Reading the edits to a minibinder against a MaoC-like protein

The target, a bacterial MaoC-like domain-containing protein: MIIANRNLEAGQELPPVRKEISFEDMRLFSMWSNLNIHTDWESAKKAGLPAPIAQGLMSHAYLSEMLTQFFGKNWLQGGTLTVKFIGYTLPGDVITARGIVREKVAEGSATRFNCDVWCESLSGEKTVVGSASALVN

The starting minibinder: MIDFNFSKKELKEMKKDLKKLQEEADSGEFTITIDGDDSPSMEMLKKIIREGLLLYLLKFMKQ

The two are predicted to dock like this:
Amino acid sequence: MIIANRNLEAGQELPPVRKEISFEDMRLFSMWSNLNIHTDWESAKKAGLPAPIAQGLMSHAYLSEMLTQFFGKNWLQGGTLTVKFIGYTLPGDVITARGIVREKVAEGSATRFNCDVWCESLSGEKTVVGSASALVN
Amino acid sequence: MIDFNFSKKELKEMKKDLKKLQEEADSGEFTITIDGDDSPSMEMLKKIIREGLLLYLLKFMKQ
Repeated sequence: MIIANRNLEAGQELPPVRKEISFEDMRLFSMWSNLNIHTDWESAKKAGLPAPIAQGLMSHAYLSEMLTQFFGKNWLQGGTLTVKFIGYTLPGDVITARGIVREKVAEGSATRFNCDVWCESLSGEKTVVGSASALVN
Repeated sequence: MIDFNFSKKELKEMKKDLKKLQEEADSGEFTITIDGDDSPSMEMLKKIIREGLLLYLLKFMKQ
């Protein structure tokens, strides 16, 4: 398993995280109600959607898992992740979290890694885009 | 093995806080920022989300 250290270079790809989206998990993410666009087919249809759509925090969790695996405790101690949800994820979709180190910046005796991150479907279409930052000592 | 150890009161507060965060995500953008002003419940929830462990927390809460 590749784990970040201060000697990594810009251009390093993070080990990806791949998940299949189950409707069962979609319902768990919205457990306070089963009558919304994330959990109910009729509600989604009324909203003009082809099916219930996954709650954005599901895809966010895949990115967070990827970043935790790569940065380890440096992620847990101060990692930041900002995302924009730009596409819908439906029951049965396969989503891959991906990332690349965009730059590294010296901060005192530590190194800050800034990454571009995204989730993509099997077709390669992005459903989430964002940036992440972690300070590695 | 993740071992969640929360009281009924803590779980109730975390459910309220999770709903707020999910509403923020539904607006189309989402950032985890752990502020000194966060309640203990919100801070813990944000750490779980940042680790990518939210599904496991939700399975625990459903039981």

The binder's strand pairs with a target strand running from Thr80 to Phe85. Its first helix lies against target Trp32, Gln55 and Leu57, its second meets Trp75 and Leu76, and its third covers Leu28, Phe29 and Met31. All structures and binding effects here are computed, not measured. Each mutant is made from, and compared with, the best design so far, called the parent. Edits always name binder residues.

Binder Asp26 hydrogen-bonds to target His38 and Gln55, while binder Leu54 rests on target Phe29 and Leu57. Could Asp26→Glu with Leu54→Phe boost affinity?

Prediction: No, binding likely falls sharply, and no reliable complex emerges. Both side chains grow and may crowd their sites, but neither can be blamed alone.

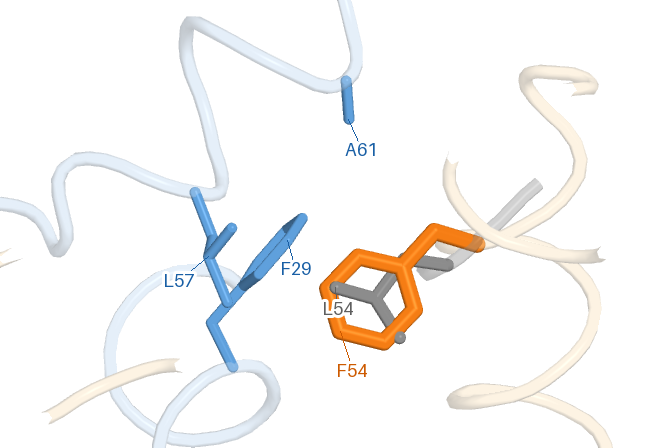
Leu54→Phe near target Phe29, Leu57 and Ala61, with the old side chain gray, the new one orange and target residues blue. Only one of the repeated predictions is pictured each time, with dashes for its possible hydrogen bonds; only those that persist from model to model count as bonds in the text.

Binder Leu21 only grazes target Leu57, whereas binder Leu58 nestles against target Leu28, Phe29 and Met31. Would you keep or drop a mutant with Leu21→Arg and Leu58→Arg?

Prediction: Drop it; expected binding suffers badly. The binder cannot be placed with confidence, possibly because Arg58 brings a charge onto a greasy patch, though Arg21 may contribute.

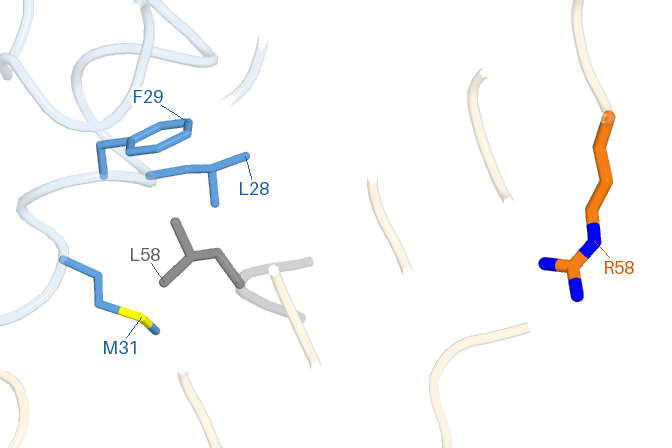
Leu58→Arg laid onto the parent's pose, beside target Leu28, Phe29 and Met31.

In the first helix, binder Gln22 hydrogen-bonds to the backbone of target Phe29 and touches target Trp32, Gln55 and Leu57. How does Gln22→Phe, together with Leu58→Met on that greasy patch, alter the interaction?

Prediction: The modelled interaction is diminished. Met58 keeps leucine's partners, and Phe22 fills the same site as glutamine but cannot make its side-chain hydrogen bond. That loss is a plausible cause, although the edits are not separated.

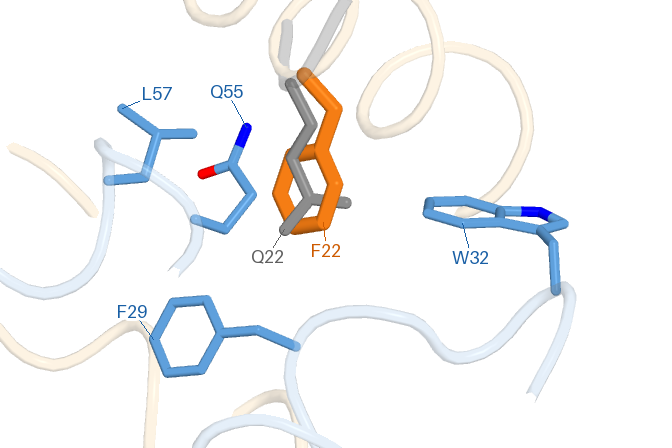
Gln22→Phe among target Phe29, Trp32, Gln55 and Leu57.

On the binder's strand, Phe30 sits against target Leu57, His60 and Phe85, and the backbone of Ile32 pairs with target Leu81. What do Phe30→Ile and Ile32→Asn do to binding?

Prediction: They are expected to impair it. The strands stay paired and Asn32 reaches target His60, but Ile30 lacks the contact with target Leu57. A branched shape at 30 or a polar group at 32 may fit poorly.

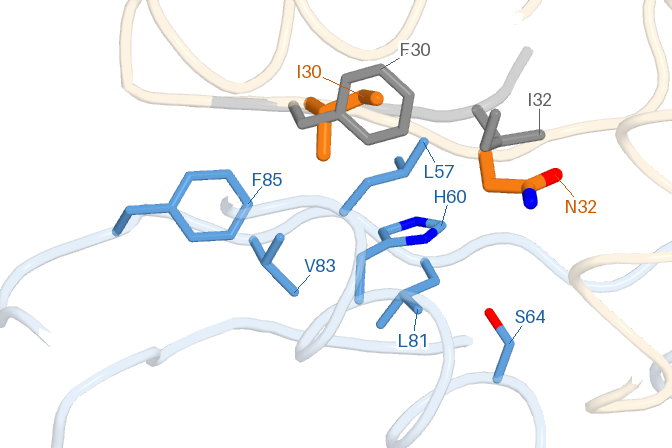
Phe30→Ile and Ile32→Asn with target Leu57, His60, Leu81 and Phe85.

Just before the strand, binder Gly28 makes a backbone hydrogen bond with target Phe85, which binder Phe30 also touches. Would dropping the mutant with Gly28→Asp and Phe30→Gln mean missing a better binder?

Prediction: No, drop it; computed binding declines steeply, with no dependable bound arrangement. The loop may need glycine's flexibility, or glutamine may be too polar for position 30.

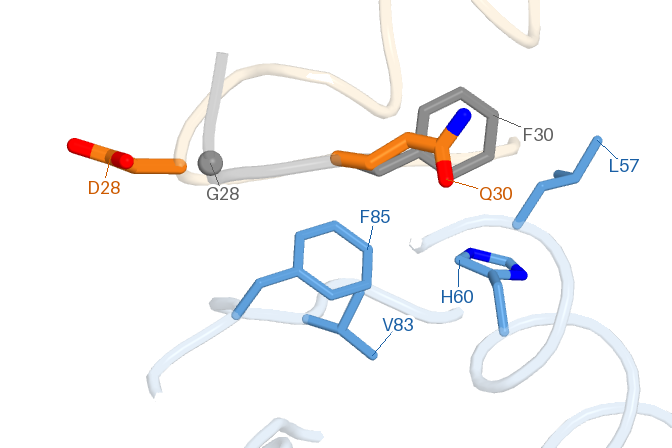
Gly28→Asp and Phe30→Gln near target Leu57, His60, Val83 and Phe85.

Binder Met1 has no lasting target contact. In the second helix, binder Glu51 touches target Leu76 and bonds through its backbone to target Thr68. Could Met1→Ser with Glu51→Asp boost affinity?

Prediction: Yes, it likely does, and this mutant becomes the parent. Asp51 keeps the same partners and Ser1 finds none. Neighboring binder Arg50 gains contacts with target Ser64 and Leu76 while losing a bond to Gly79, changes that do not clearly explain the improvement.

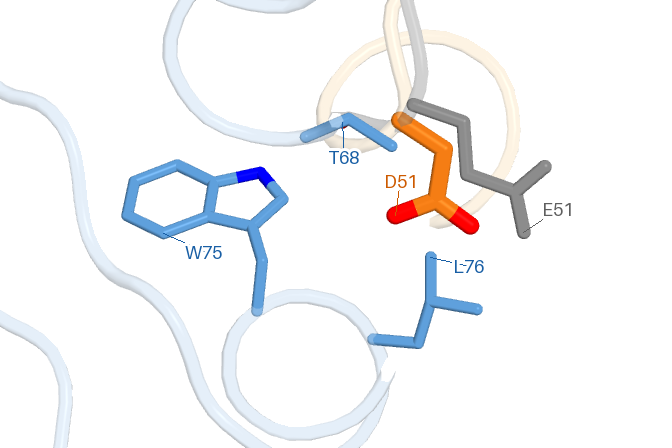
Glu51→Asp beside target Thr68, Trp75 and Leu76.

Binder Glu29 forms a salt bridge with target Lys84, and binder Leu54 still lies on target Phe29 and Leu57. Would you keep or drop Glu29→Gln with Leu54→Arg?

Prediction: Drop it; predicted binding suffers greatly, and no trustworthy placement is found. The pair removes a charge attraction and puts a charge against nonpolar residues, either of which could be costly.

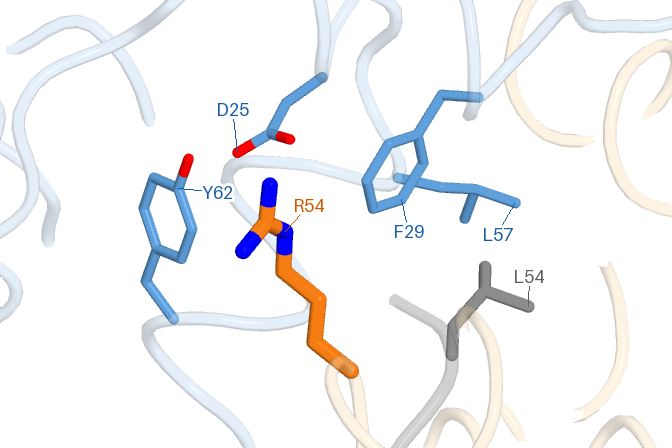
Leu54→Arg laid onto the parent's pose, near target Asp25, Phe29, Leu57 and Tyr62.

Binder Arg50, in the second helix, leans on target Trp75 and Leu76 and hydrogen-bonds to the latter's backbone. How does Arg50→Met alter the interaction?

Prediction: The modelled interaction is enhanced, and the edit is carried forward. Met50 settles against target Trp75, Gly79, Thr80 and Leu81. Binder Thr33 gains a hydrogen bond to target Thr80, although binder Glu29 loses its salt bridge. A flexible, uncharged side chain probably suits this recess beside the target strand better than arginine does.

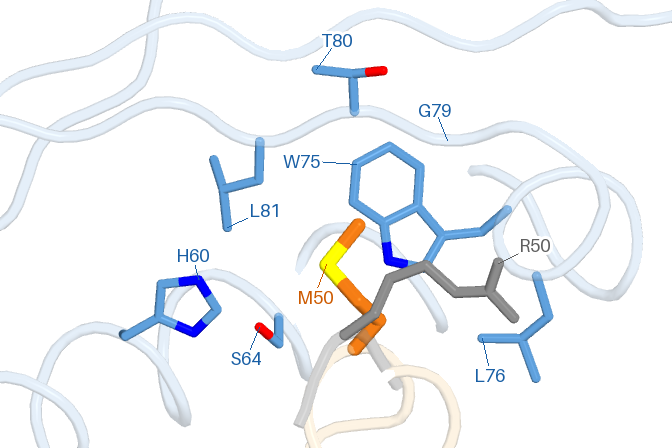
Arg50→Met among target Trp75, Leu76, Gly79, Thr80 and Leu81.

Binder Phe30 contacts target Leu57, His60 and Phe85, while binder Leu55, in the third helix, touches target Asp25 and Phe29. What do Phe30→Leu and Leu55→Val do to binding?

Prediction: They enhance computed binding, and both join the parent. Leu30 retains target His60 and Phe85, and Val55 retains target Phe29. Smaller nonpolar side chains may seat more comfortably despite touching less, but this mutant cannot apportion the credit.

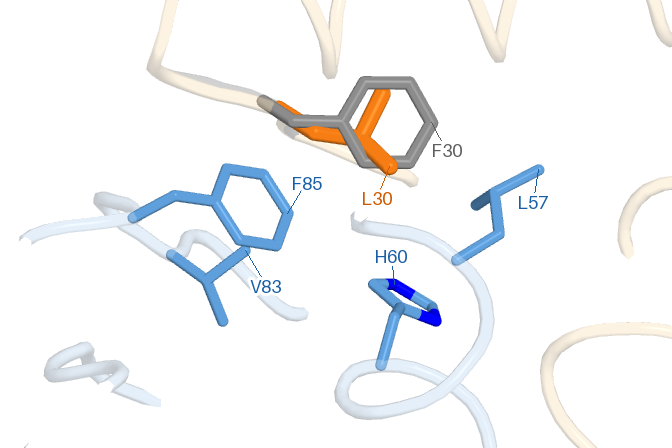
Phe30→Leu beside target Leu57, His60, Val83 and Phe85.

Binder Glu29 lies along target Lys84. Past the strand, binder Ile34 touches target Leu76 and Gly78 and makes backbone hydrogen bonds with Gly78 and Gly79. Would skipping Glu29→Gly with Ile34→Pro mean missing a better binder?

Prediction: No, expected binding declines sharply. Gly29 hardly reaches the target, and Pro34 keeps only a contact with target Gly78. Proline has no backbone amide hydrogen to donate, which may undo the pairing here, while glycine may loosen the strand.

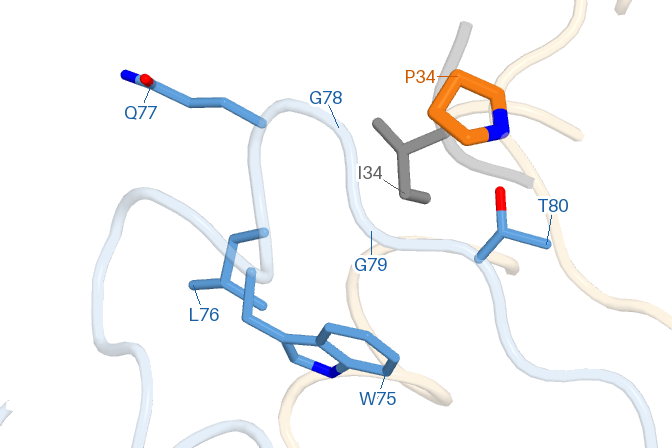
Ile34→Pro near target Leu76, Gly78 and Gly79.

Binder Leu30 fits against target His60 and Phe85, its backbone paired with target Val83. Could Leu30→His boost affinity?

Prediction: No, it likely reduces binding greatly. His30 keeps those partners, but binder Asp26 and Thr33 lose their hydrogen bonds to target Gln55 and Thr80. The site seems to prefer a nonpolar side chain, perhaps because shielding histidine from water is costly.

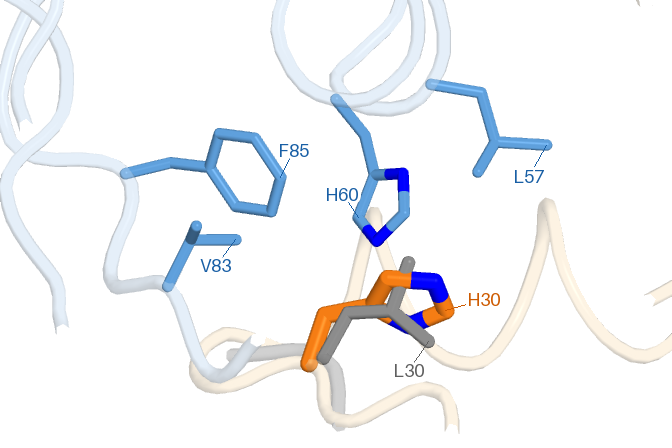
Leu30→His with target Leu57, His60, Val83 and Phe85.

Binder Tyr56, in the third helix, has no steady partner, unlike Leu30 on target His60 and Phe85. Would you keep or drop Leu30→Phe with Tyr56→Glu?

Prediction: Drop it; modelled binding suffers badly. Phe30 now meets target Leu57, His60 and Val83 but leaves Phe85, and Glu56 stays off the target. The ring may fit poorly, or losing tyrosine may unsettle the binder's own fold.

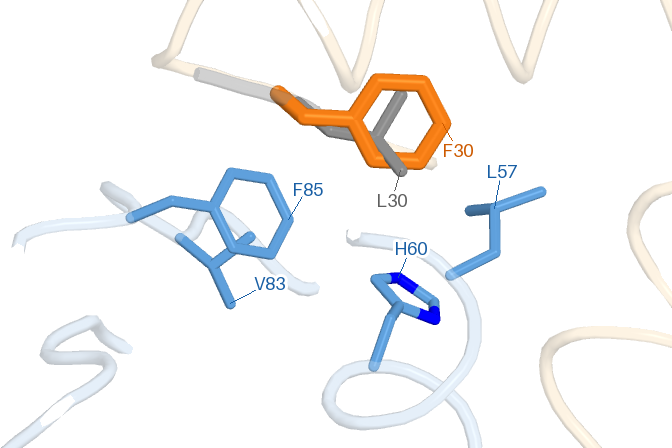
Leu30→Phe near target Leu57, His60, Val83 and Phe85.

Binder Thr33, on the strand, touches and hydrogen-bonds to target Thr80. How does Thr33→Ser alter the interaction?

Prediction: The computed interaction is about the same, and the parent stays. Ser33 preserves both contacts, suggesting that threonine's extra methyl group adds little.

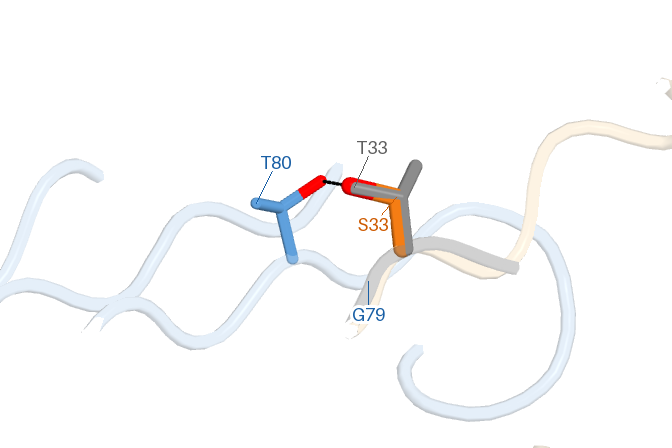
Thr33→Ser beside target Gly79 and Thr80.

Binder Ser7 sits in a loop without regular target contact, while binder Ile34 pairs with target Gly78 and Gly79. What do Ser7→Thr and Ile34→Pro do to binding?

Prediction: They are expected to impair it severely. Thr7 gains no partner, and Pro34 again loses the backbone bonds and the contact with target Leu76. Two similar results with different companion edits point toward proline as the cause.

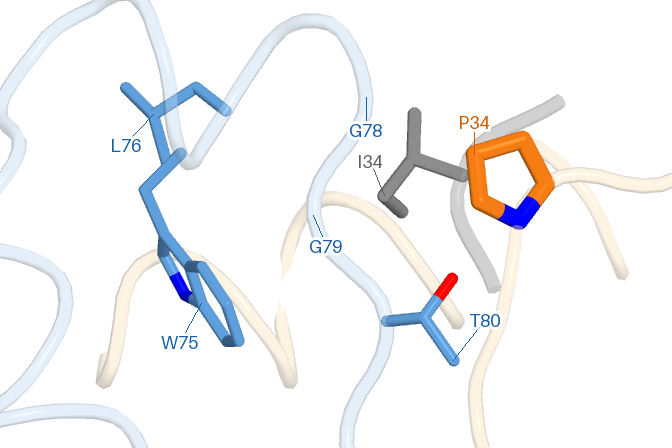
Ile34→Pro with target Trp75, Leu76, Gly78 and Gly79.

Near the binder's end, Lys62 just brushes target Leu28, while binder Leu30 rests on target His60 and Phe85. Would leaving out Leu30→Phe with Lys62→Ala mean missing a better binder?

Prediction: No, predicted binding declines. Ala62 only skims target Leu28 and Met31, and Phe30 again trades target Phe85 for Leu57 and Val83. The more central edit, at 30, is the likelier cause.

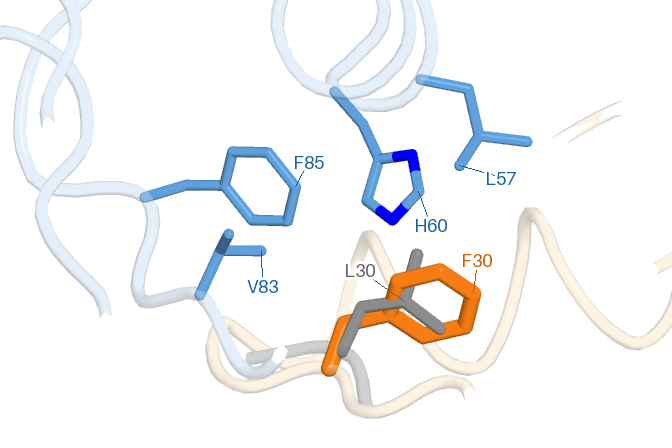
Leu30→Phe among target Leu57, His60, Val83 and Phe85.

The backbones of binder Leu30 and Ile32 pair with target Val83 and Leu81, respectively. Could Leu30→Phe with Ile32→Val boost affinity?

Prediction: No, binding likely drops a long way. Both pairings survive, but position 30 loses target Phe85 and binder Ile34 loses target Leu76. Altering two side chains on the same face of the strand may disturb how it sits.

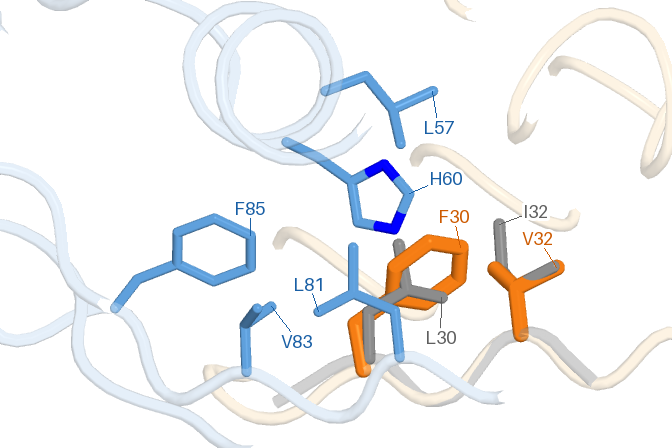
Leu30→Phe and Ile32→Val near target Leu57, His60, Leu81, Val83 and Phe85.

At opposite ends of the strand, binder Glu29 meets target Lys84 and binder Ile34 meets target Leu76, Gly78 and Gly79. Would you keep or drop Glu29→Met with Ile34→Tyr?

Prediction: Drop it; expected binding suffers greatly. Met29 makes only glancing contacts. Tyr34 lies on target Trp75 and keeps the backbone bond to Gly79 but loses the one to Gly78. Its ring may be too bulky, though Met29 could share the blame.

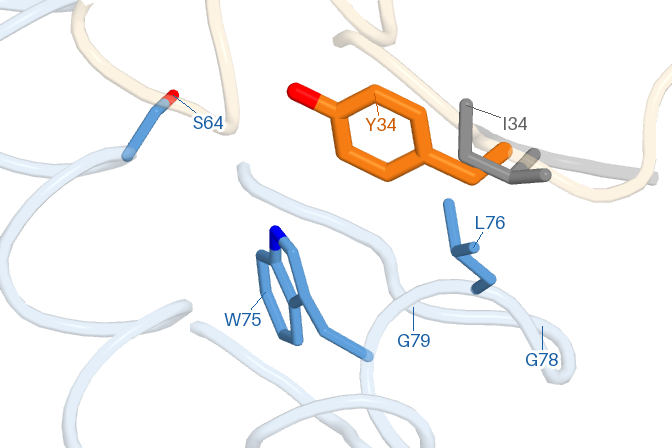
Ile34→Tyr beside target Trp75, Leu76, Gly78 and Gly79.

Binder Leu30 still sits against target His60 and Phe85. How does Leu30→Phe alone alter the interaction?

Prediction: The modelled interaction is diminished. Phe30 contacts target Leu57, His60 and Val83 but not Phe85, so leucine appears to be the better fit in this parent. The steeper declines with Tyr56→Glu or Ile32→Val added suggest that those edits carry their own costs, whereas Lys62→Ala seems to add little.

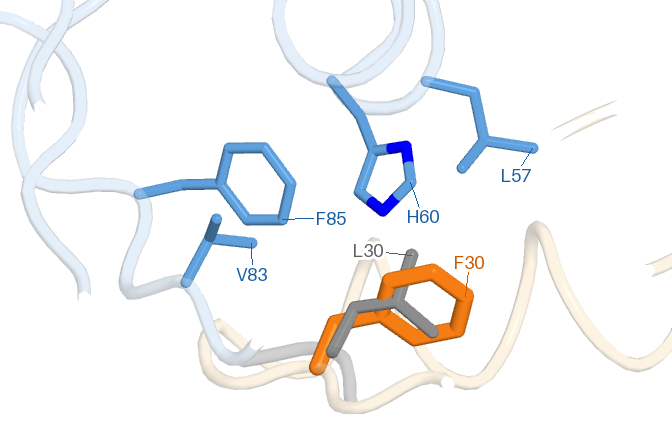
Leu30→Phe with target Leu57, His60, Val83 and Phe85.

The best design carries Met1→Ser, Phe30→Leu, Arg50→Met, Glu51→Asp and Leu55→Val. It is predicted to bind far better than the start, with a confidently modelled interface.

Its sequence: SIDFNFSKKELKEMKKDLKKLQEEADSGELTITIDGDDSPSMEMLKKIIMDGLLVYLLKFMKQ

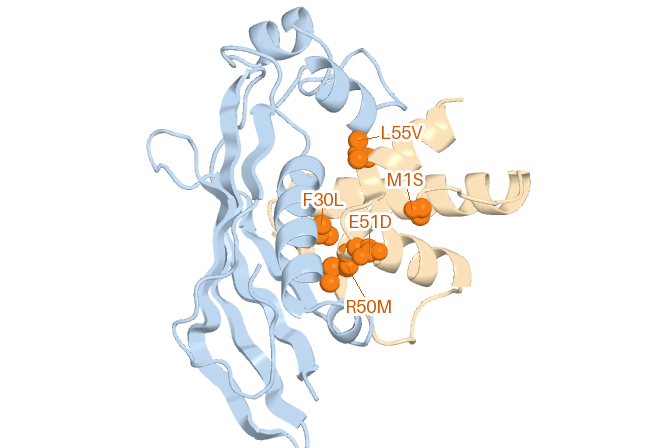
The final complex, with the target pale blue, the binder pale orange and side chains that differ from the start as orange spheres.

For this target, the predictions favor a binder that pairs its backbone with the target strand, using positions 28, 30, 32 and 34 to reach from target Phe85 to Gly78. The clearest side-chain preferences come from single edits. Binder position 30 favors leucine over phenylalanine and especially histidine, and position 50 favors methionine over arginine beside target Trp75 and Leu81. At binder position 33, either threonine or serine supplies a hydroxyl for target Thr80.

With less certainty, because the edits come in pairs, the predictions favor a hydrogen-bonding glutamine at binder position 22, aspartate at 26 and 51, glycine at 28, glutamate at 29, and isoleucine at 32 and 34. Modest nonpolar side chains at 54, 55 and 58 suit the patch around target Phe29, and binder Tyr56 seems worth retaining despite its lack of target contact. The predictions argue against arginine on that nonpolar patch, polar side chains at 30 or 32, and proline or a bulky ring at 34.